# Side-chain swaps in an antibody Fv against an actinomycete response regulator

The target is a response regulator transcription factor from Actinomycetes, possibly just one domain of it.

Target sequence: MTERLMDLVSTGRATASPDPRLDRLSEREVEVLTRVGLGETNDEIASALHLSPATARTYVSRILAKLSARDRPELVVIAHRSGLVR

The site is mostly helical, with adjoining loops, and mixes basic side chains with small polar and hydrophobic ones. The binder is an antibody Fv.

Starting design: VH: EVQLQQSGPGLVKPSQTLSLTCAISGDSSSIGSSEWNWIRQSPSRGLEWLGRTYVYIERYNDYAVSVKSRITINPDTSKNQFSLQLNSVTPEDTAVYYCARAPLGRPNSNTLVDIDVWGQGTMVTVSS VL: QAVVTQPASVSGSPGQSITISCTGTSSDFEYSDYISWYQQHPGKAPKLIIYEVSNRPSGISYRFSGSKSGNTASLTISGLQAEDEANYYCSSDASEISFGGGTKVTVL

Computed backbone of the complex, before any changes:
């Protein structure tokens, strides 16, 4: 793996591909979307981010709305295509 | 822009059901693009959130624990409105009731993401 | 339910800066960024002035700023003016919205 690719992974991950819809998200919402892209459930996201499961569900619902995504699988696709996950 | 118009009776007897309606109108006024809230305000308890409905992508209703056993919020997409039903009211339910929008999922970057539009308020008195 | 606490009142003179605190007791308050502030003049519905901790909606003066550190969110009003005299409420949003008890701002 090249130093440039390791740099991108290590810099806290600005989106590698421009998806202007991600500018609508708060910092915490980007963290939640990243974990959705990793395949985490709402309970796993809640545990990892010190949120209640109900609050994690609220985050996912609002991310769906803000990104005009149809469902959770589309969020996974967006997270991968935008470079939030590999 | 978006306007919320409330309707419903201002006087309800104890043990009866409080019923209010909020009609949504104006530019970009889609019921499916926002969370729709009911909030009340009284001198003794201040602002108190009662619940919300969202019907566009992931459908959900959330209700405050304090009223969860008595409350129903119903969206009506065909009339572009939503309603509040609060059963078994007591004088403790006397308050000004507001409907309110929290916009979500709008495509432009200027979209607010919390409660930005409030109805005019309805004073509801629960008294015999 | 989250308990959200504000001081009952804060006062300042015209042109000064004041800060209103909002303290939550829940993990959701500390770790969520769904924190908002509302201004309410007598007889009017509340008006959103800050959302997601520090964002100003269109039409809200730069004199209003928000921040959060740990369990405490803050609203700062700089260049205090007579029309800023109102009640101010913070809110935390999770599965429920929890409002603070409100802070009356008096302009001396």
């Amino acid at each position: 793996m090249t130093e440039r690719l390791m740099d991108l992974v290590s810099t806290g991950r600005a989106t590698a591909s421009p998806d202007p819809r991600l500018d609508r998200l708060s910092e915490r919402e980007v963290e939640v979307l990243t974990r959705v892209g990793l395949g985490e459930t709402n309970d796993e996201i809640a545990s990892a981010l010190h949120l209640s499961p109900a609050t994690a569900r609220t985050y996912v619902s609002r991310i769906l709305a803000k990104l005009s995504a149809r469902d959770r699988p589309e969020l996974v696709v967006i997270a991968h295509r935008s470079g939030l996950v590999r | 822009e978006v306007q919320l118009q409330q309707s419903g009776p201002g006087l309800v007897k104890p043990s009866q059901t409080l019923s209010l309606t909020c009609a949504i109108s104006g530019d970009s006024s889609s019921i499916g693009s926002s969370e729709w809230n009911w909030i009340r305000q009284s001198p003794s308890r201040g602002l108190e959130w009662l619940g919300r409905t969202y019907v566009y992508i992931e459908r959900y209703n959330d209700y405050a624990v304090s009223v969860k056993s008595r409350i129903t919020i119903n969206p009506d997409t065909s009339k572009n409105q939503f309603s509040l039903q609060l059963n078994s009211v007591t004088p403790e339910d006397t308050a000004v009731y507001y409907c309110a929008r929290a916009p979500l999922g709008r495509p432009n970057s200027n979209t607010l993401v919390d409660i930005d539009v409030w109805g005019q308020g309805t004073m509801v008195t629960v008294s015999s | 339910q989250a308990v959200v606490t504000q001081p009952a009142s804060v006062s300042g003179s015209p042109g000064q800066s004041i800060t209103i605190s909002c303290t939550g007791t829940s993990s959701d308050f500390e770790y969520s960024d769904y924190i908002s502030w509302y201004q309410q003049h007598p007889g009017k519905a509340p008006k959103l002035i800050i959302y997601e901790v520090s964002n100003r909606p269109s039409g809200i003066s730069y004199r209003f700023s928000g921040s959060k550190s740990g369990n405490t969110a803050s609203l700062t009003i700089s260049g205090l003016q007579a029309e800023d005299e109102a009640n101010y409420y913070c809110s935390s949003d999770a599965s429920e919205i929890s409002f603070g008890g409100g802070t009356k701002v008096t302009v001396l």

Numbering runs sequentially along each chain, not by an antibody scheme. Binder residues are labelled VH or VL; all others belong to the target. Each step modifies the template, meaning the best design so far. All structures and binding changes are computed, and none is confirmed by measurement.

## Step 1: VH Ile57Tyr

Our calculations indicate that VH Ile57Tyr, in CDR-H2, is neutral toward complex formation. The isoleucine lies against target Leu64 and Arg70, while tyrosine keeps only Arg70. A ring alongside arginine may make up for the lost aliphatic contact. The template is unchanged.

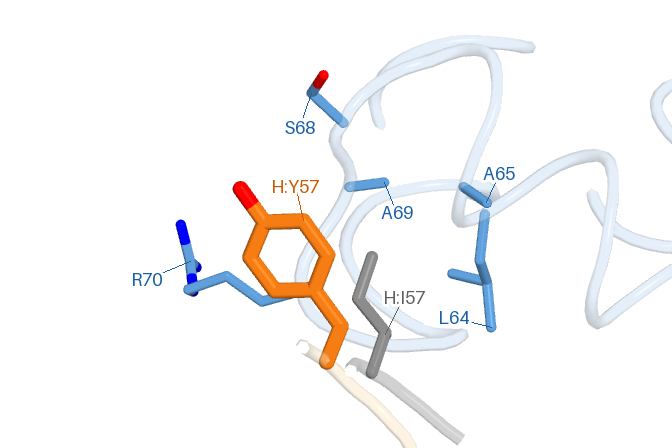
VH Ile57Tyr near target Leu64 and Arg70, with the old side chain gray, the new one orange and target residues blue. Throughout, dashed lines are the polar contacts of just the one model drawn; the description keeps to bonds found in a majority of the models.

## Step 2: VH Tyr60Ile

Following VH Tyr60Ile, the target is predicted to be bound worse than by the template. This CDR-H2 tyrosine rests on target Ser61. Isoleucine makes no lasting contact, and VH Ile57 also leaves Leu64. The shorter, branched side chain probably cannot span the gap, and the swap is dropped.

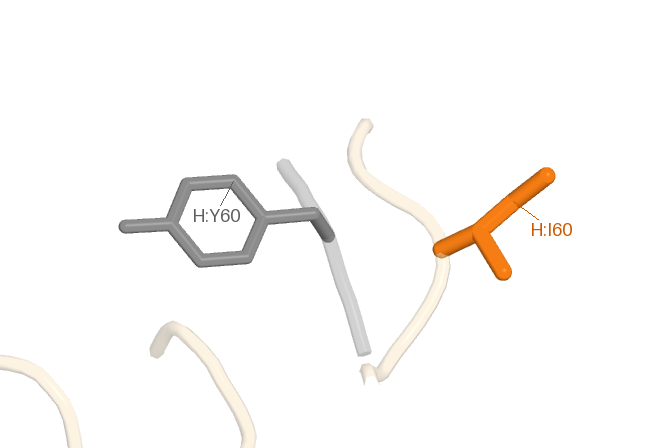
VH Tyr60Ile, with the old binder overlaid on the new pose and no target residue near enough to draw.

## Step 3: VH Arg52Thr and VL Ser27Asp

Carrying VH Arg52Thr and VL Ser27Asp, the binder forms a much weaker predicted interaction than the template. In CDR-H2, the arginine sits near the like charges of target Arg57 and Arg62. In CDR-L1, the serine hydrogen-bonds to the His50 backbone. Removing a repulsion might seem helpful, but the variant cannot be placed reliably on the target, so contacts offer no explanation. Both swaps are discarded.

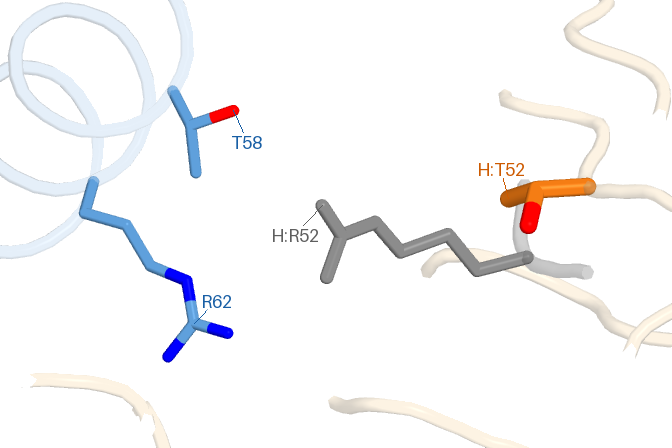
VH Arg52Thr with target Thr58 and Arg62.

## Step 4: VL Ser27Ala and VL Ser95Lys

The variant with VL Ser27Ala and VL Ser95Lys is predicted to bind far less avidly than the template. Alanine cannot keep the hydrogen bond to target His50. In CDR-L3, lysine presses on Ala54, which serine only brushes. The pose shifts, separating VH Tyr60 from Ser61 and breaking the bond from VL Ser32 to Tyr59. Crowding by lysine is plausible, though the swaps are not tested separately. Neither is kept.

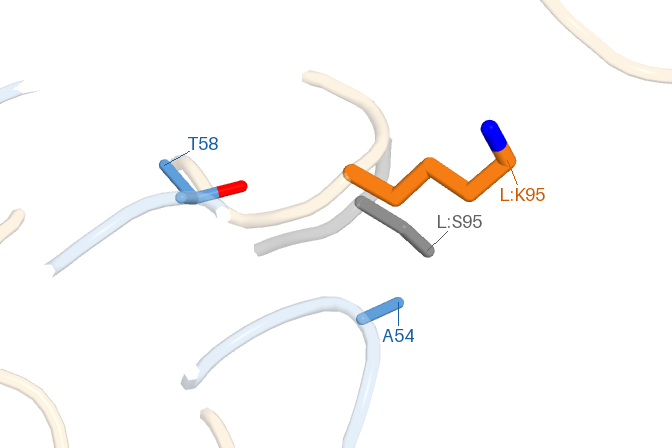
VL Ser95Lys with target Ala54 and Thr58.

## Step 5: VL Asp28His

Once VL Asp28His is made, the modelled interaction is undermined. This CDR-L1 aspartate hydrogen-bonds to the backbone of target Ser52 and the side chains of Ser52 and Thr55. Histidine holds none of these, and VL Ser27 loses His50 too. A compact carboxylate seems to suit this cluster of donors better than a ring, so aspartate stays.

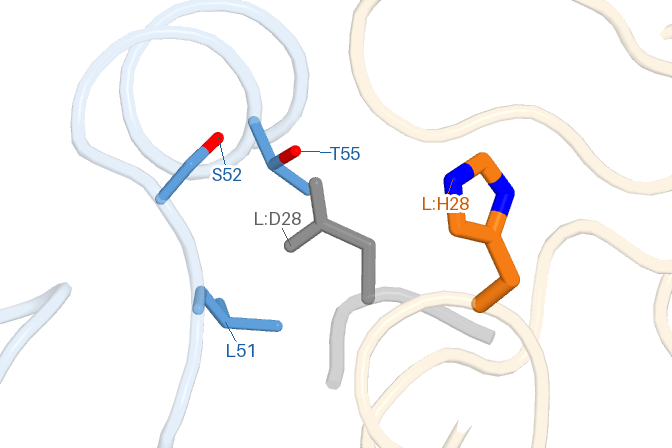
VL Asp28His with target Leu51, Ser52 and Thr55.

## Step 6: VL Ser32Leu

Our calculations indicate that VL Ser32Leu, in CDR-L1, neither favors nor disfavors the complex. Serine's hydrogen bond to target Tyr59 gives way to glancing contact with Thr55 and Tyr59. VL Tyr31 gains contacts with Arg28 and Tyr59, and VL Ser95 with Ala54, while the links from VH Glu35 to Arg62 and VL Ser27 to His50 disappear. Gains and losses apparently cancel, and the template stands.

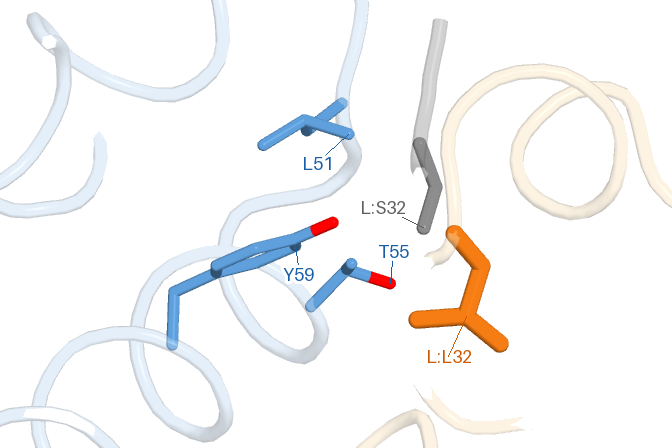
VL Ser32Leu with target Leu51, Thr55 and Tyr59.

## Step 7: VH Arg106Leu and VL Tyr34Arg

Following VH Arg106Leu and VL Tyr34Arg, the target is expected to be bound far worse. VH position 106, in CDR-H3, is peripheral with either residue. The CDR-L1 tyrosine, however, hydrogen-bonds to target Glu29 and nestles against Glu29, Tyr59 and Arg62. Arginine abandons these and merely skims Thr55 and Thr58. VL Glu52 also loses its salt bridge to Lys66, and VL Ser27 its bond to His50. Losing the ring is the likelier cause, but is not isolated. The pair is dropped.

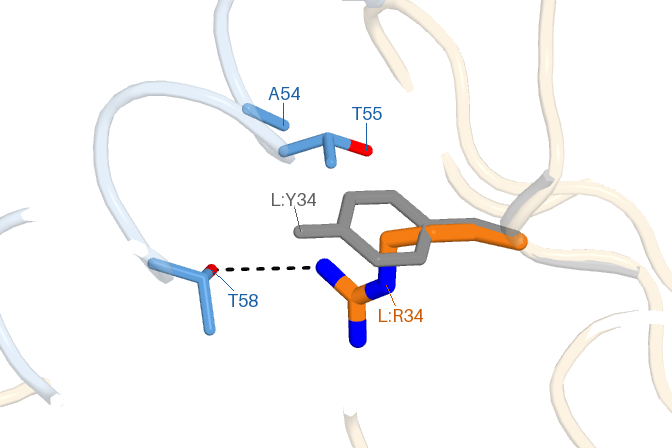
VL Tyr34Arg with target Ala54, Thr55 and Thr58, the old binder overlaid on the new pose.

## Step 8: VH Ala102Leu and VL Ser32His

Carrying VH Ala102Leu and VL Ser32His, the binder forms a stronger predicted interaction than the template. Neither residue at VH position 102, in CDR-H3, holds a contact with the target. Histidine lies against target Tyr59 in place of serine's hydrogen bond, and VH Pro107 reaches Ser68. The bond from VL Ser27 to His50 is lost, so it appears dispensable. Ring contact with Tyr59 or better support for CDR-H3 could explain the gain. Both swaps enter the template.

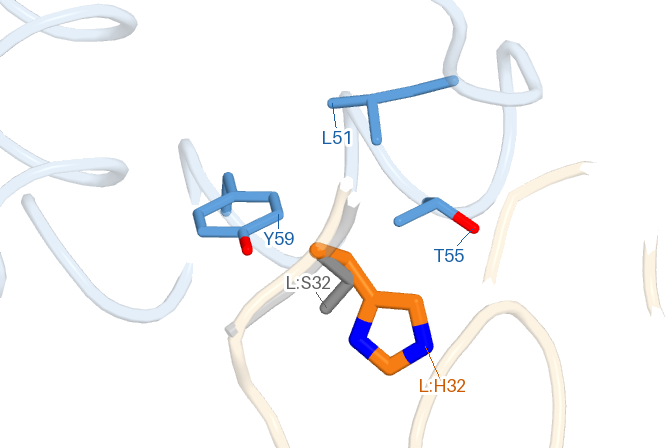
VL Ser32His with target Leu51, Thr55 and Tyr59.

## Step 9: VH Glu35Gly and VH Gly105Asn

The variant with VH Glu35Gly and VH Gly105Asn is expected to bind less avidly than the template. Glycine removes the CDR-H1 salt bridge to target Arg62. In CDR-H3, asparagine turns a marginal position into one that contacts Arg24 and Lys66 and hydrogen-bonds to the Lys66 backbone. Other contacts form at Thr55 and Arg62, but VH Leu104 leaves Arg62, VH Pro107 leaves Ser68 and VL Asp33 releases Ser26. The losses seem to dominate, with neither swap individually accountable. Neither is retained.

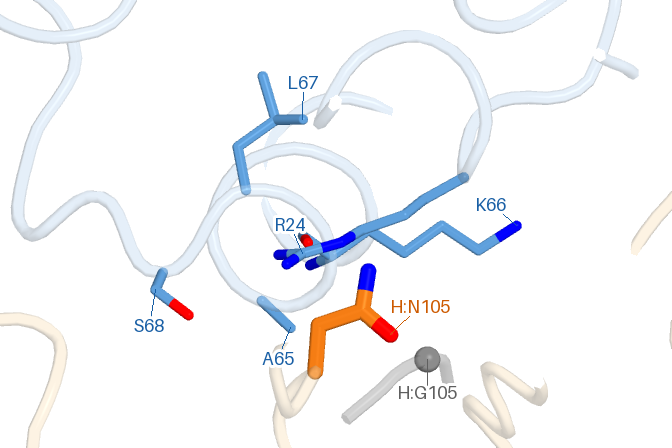
VH Gly105Asn with target Arg24, Ala65, Lys66 and Ser68.

## Step 10: VL Ala94Leu

Once VL Ala94Leu is made, the modelled interaction is severely undermined. This CDR-L3 alanine touches target Thr55, and its backbone hydrogen-bonds to Thr58. Leucine keeps the Thr55 contact but loses the bond, and VL Asp33 no longer rests on Arg28. The extra bulk probably holds the loop away from the helix. Alanine stays.

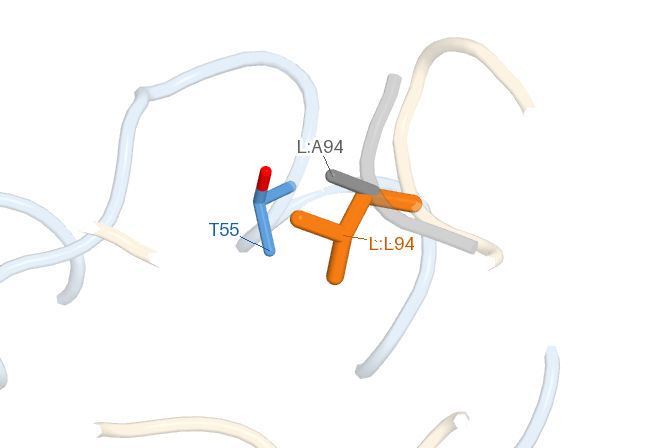
VL Ala94Leu with target Thr55.

## Step 11: VH Tyr60Arg

Our calculations indicate that VH Tyr60Arg favors complex formation. In the current template, tyrosine only grazes target Arg57 and Ser61, whereas arginine hydrogen-bonds to Ser61. VH Tyr54 and VH Tyr56 settle onto Ser61 and Leu64, although VH Asp62 loses its salt bridge to Arg57 and VH Pro107 leaves Ser68. Together with the isoleucine result, this suggests that the position rewards reach and a polar tip. Arginine joins the template.

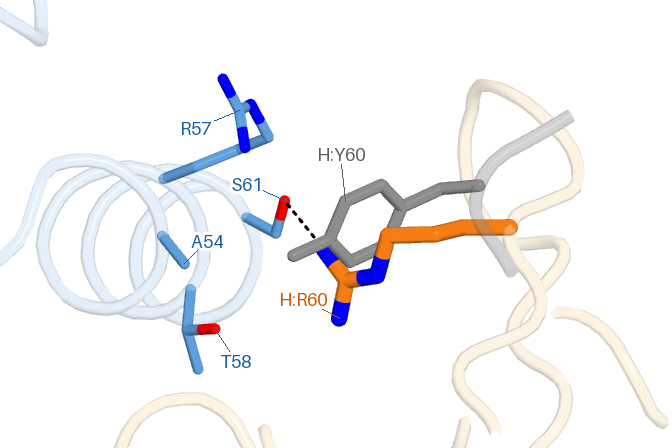
VH Tyr60Arg with target Ala54, Arg57, Thr58 and Ser61.

## Step 12: VL Ser95Gly

Following VL Ser95Gly, the target is predicted to be bound better than by the template. Like serine, glycine makes only faint contact around target Ala54 and Thr55. The gains lie elsewhere: the VL Ala94 backbone bonds to Thr55, VL His32 meets Thr55 and VH Leu112 meets Lys66. Removing the side chain may let CDR-L3 seat more closely, consistent with the suspected crowding by lysine. Glycine is carried forward.

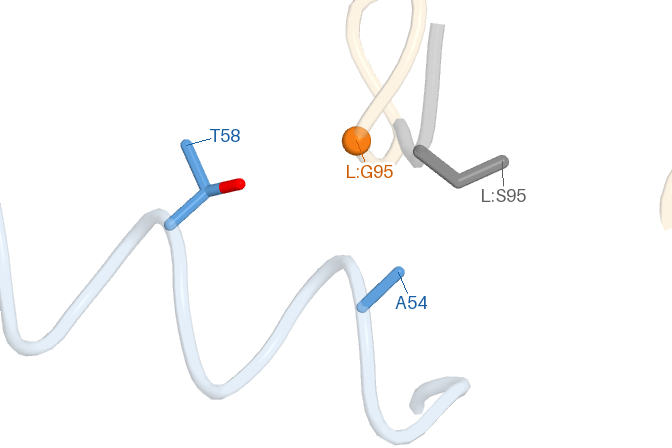
VL Ser95Gly with target Ala54 and Thr58.

## Step 13: VL Tyr31Leu

Carrying VL Tyr31Leu, the binder forms a far weaker predicted interaction than the template. Both CDR-L1 residues lie against target His50 and bond to Arg28 through their backbone, so direct contacts do not explain the drop. VL Asp33 does lose its bond to the Arg28 backbone, and VL Glu52 leaves Ser26. The ring may help position its neighbors, and it stays.

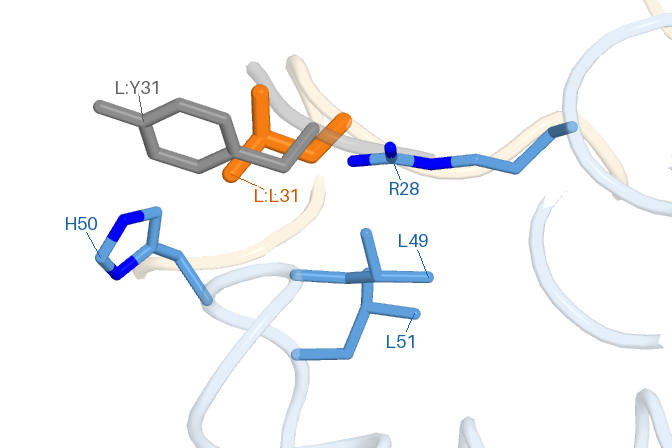
VL Tyr31Leu with target Arg28, Leu49, His50 and Leu51.

## Step 14: VL Asp33Trp

The VL Asp33Trp variant is predicted to bind less avidly than the template. This CDR-L1 aspartate hydrogen-bonds to target Ser26, Tyr59 and the Arg28 backbone. Tryptophan keeps only the packing against Arg28 and a backbone bond to Tyr59. VH Leu112 also leaves Lys66, and VL Glu52 leaves Ser26. Bulk seems a poor substitute for a hydrogen-bond acceptor here, so the swap is dropped.

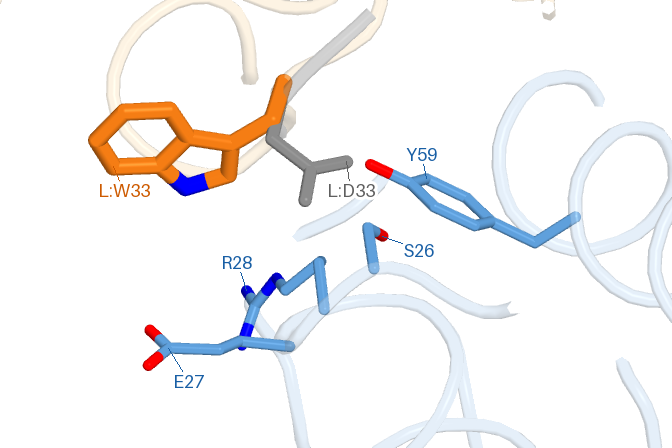
VL Asp33Trp with target Ser26, Glu27, Arg28 and Tyr59.

## Step 15: VH Leu102Asp and VL Glu52Arg

Once VH Leu102Asp and VL Glu52Arg are made, the modelled interaction is weakened. Aspartate forms a salt bridge with target Arg62, which leucine scarcely reaches. In CDR-L2, arginine removes a like-charge pairing with Glu29 but replaces the salt bridge to Lys66 with repulsion. VH Tyr54, VH Tyr56 and VL Asp33 lose contacts with Ser61, Leu64 and Arg28, respectively. Either the charge reversal or the loss of leucine could be responsible. The template stands.

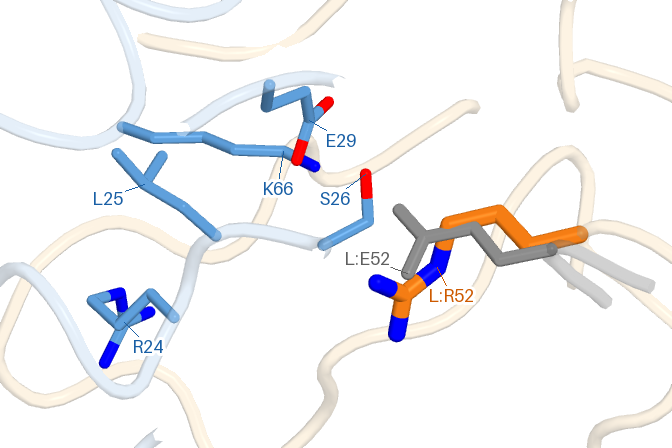
VL Glu52Arg with target Arg24, Ser26, Glu29 and Lys66.

## Step 16: VL Asp93Gln

Our calculations indicate that VL Asp93Gln disfavors complex formation. The CDR-L3 salt bridge to target Arg62 becomes a light touch on Thr58 and Arg62. CDR-H3 gains contacts with Arg62, Ala65 and Lys66, but VH Tyr54 loses its bond to Ser61 and VH Tyr56 leaves Leu64 and Ala65. A neutral amide apparently cannot replace the charge, so aspartate remains.

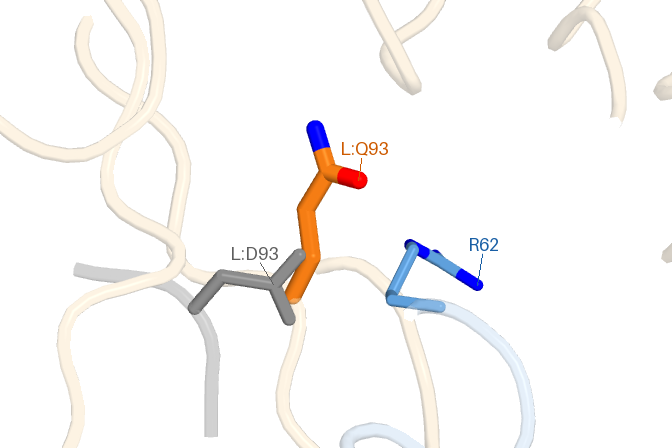
VL Asp93Gln with target Arg62.

## Step 17: VH Arg106Gly

Following VH Arg106Gly, the target is expected to be bound much worse than by the template. Arginine only skims target Arg24, and glycine is similarly marginal at Ala65 and Ser68. Yet VH Leu112 loses Arg24 and Lys66, and VH Tyr54 its bond to Ser61, while VH Val113 picks up Lys66. Glycine's backbone freedom may unsettle CDR-H3. The swap is discarded.

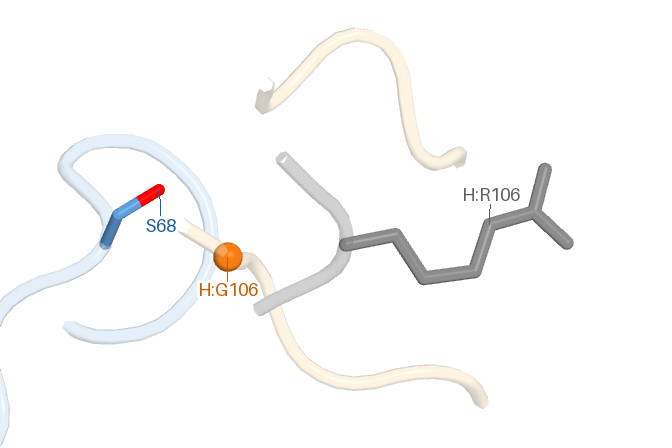
VH Arg106Gly with target Ser68, the old binder overlaid on the new pose.

## Step 18: VH Arg106Ser

Carrying VH Arg106Ser, the binder forms a predicted interaction that roughly matches the template's. Serine brushes target Arg24 just as arginine does. Length and charge therefore seem unnecessary, which supports a backbone explanation for the glycine result. The template keeps arginine.

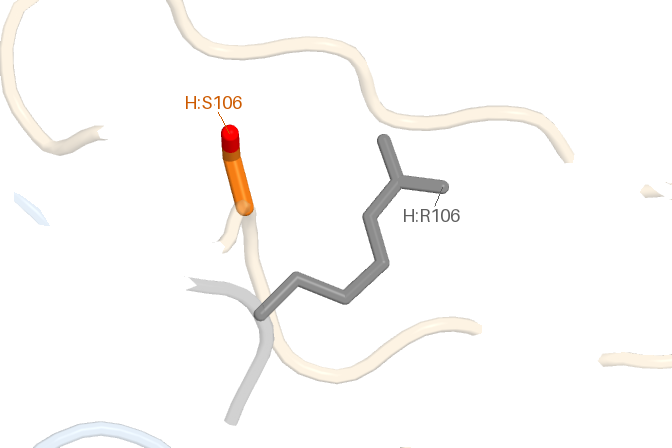
VH Arg106Ser, with no target residue near enough to draw.

## The resulting design

The best design carries VH Tyr60Arg, VH Ala102Leu, VL Ser32His and VL Ser95Gly. It is predicted to bind far better than the starting design, and its interface is modelled with confidence.

Final design: VH: EVQLQQSGPGLVKPSQTLSLTCAISGDSSSIGSSEWNWIRQSPSRGLEWLGRTYVYIERRNDYAVSVKSRITINPDTSKNQFSLQLNSVTPEDTAVYYCARLPLGRPNSNTLVDIDVWGQGTMVTVSS VL: QAVVTQPASVSGSPGQSITISCTGTSSDFEYHDYISWYQQHPGKAPKLIIYEVSNRPSGISYRFSGSKSGNTASLTISGLQAEDEANYYCSSDAGEISFGGGTKVTVL

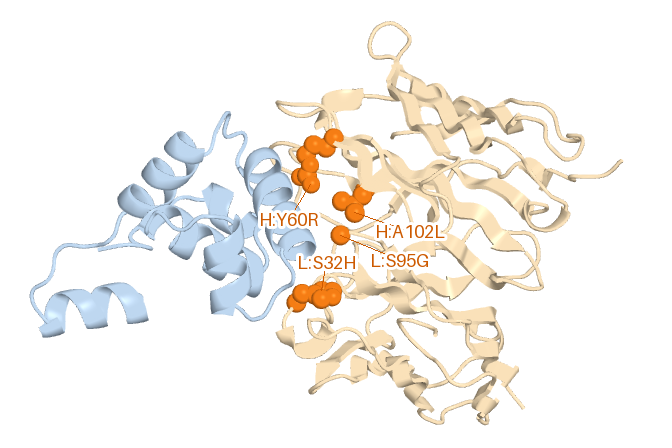
The final complex, with the target pale blue, the binder pale orange and side chains that differ from the start as orange spheres.

## What this target wants

The predictions favor acidic side chains at the target's polar and basic patches: VL Asp28 at Ser52 and Thr55, VL Asp33 at Ser26, Arg28 and Tyr59, and VL Asp93 at Arg62. VH Glu35 at Arg62 and VL Glu52 at Lys66 fit this pattern, though neither is tested alone.

They also favor rings in CDR-L1, most clearly VL Tyr31 beside His50. Support for VL Tyr34 and VL His32 around Tyr59 comes from paired swaps, as does that for VH Leu102. CDR-L3 appears to need small residues, VL Ala94 and VL Gly95, against the helix bearing Thr55. Target Ser61 suits a long hydrogen-bond donor such as VH Arg60. The stretch from Leu64 to Lys66 is covered by aromatic and aliphatic side chains, including VH Tyr54, VH Tyr56, VH Leu104 and VH Leu112.

The predictions disfavor bulk at VL position 94, replacing those VL aspartates with neutral residues, leucine at VL position 31, isoleucine at VH position 60 and glycine at VH position 106. Tyrosine at VH position 57 and serine at VH position 106 appear tolerated, without improving predicted binding.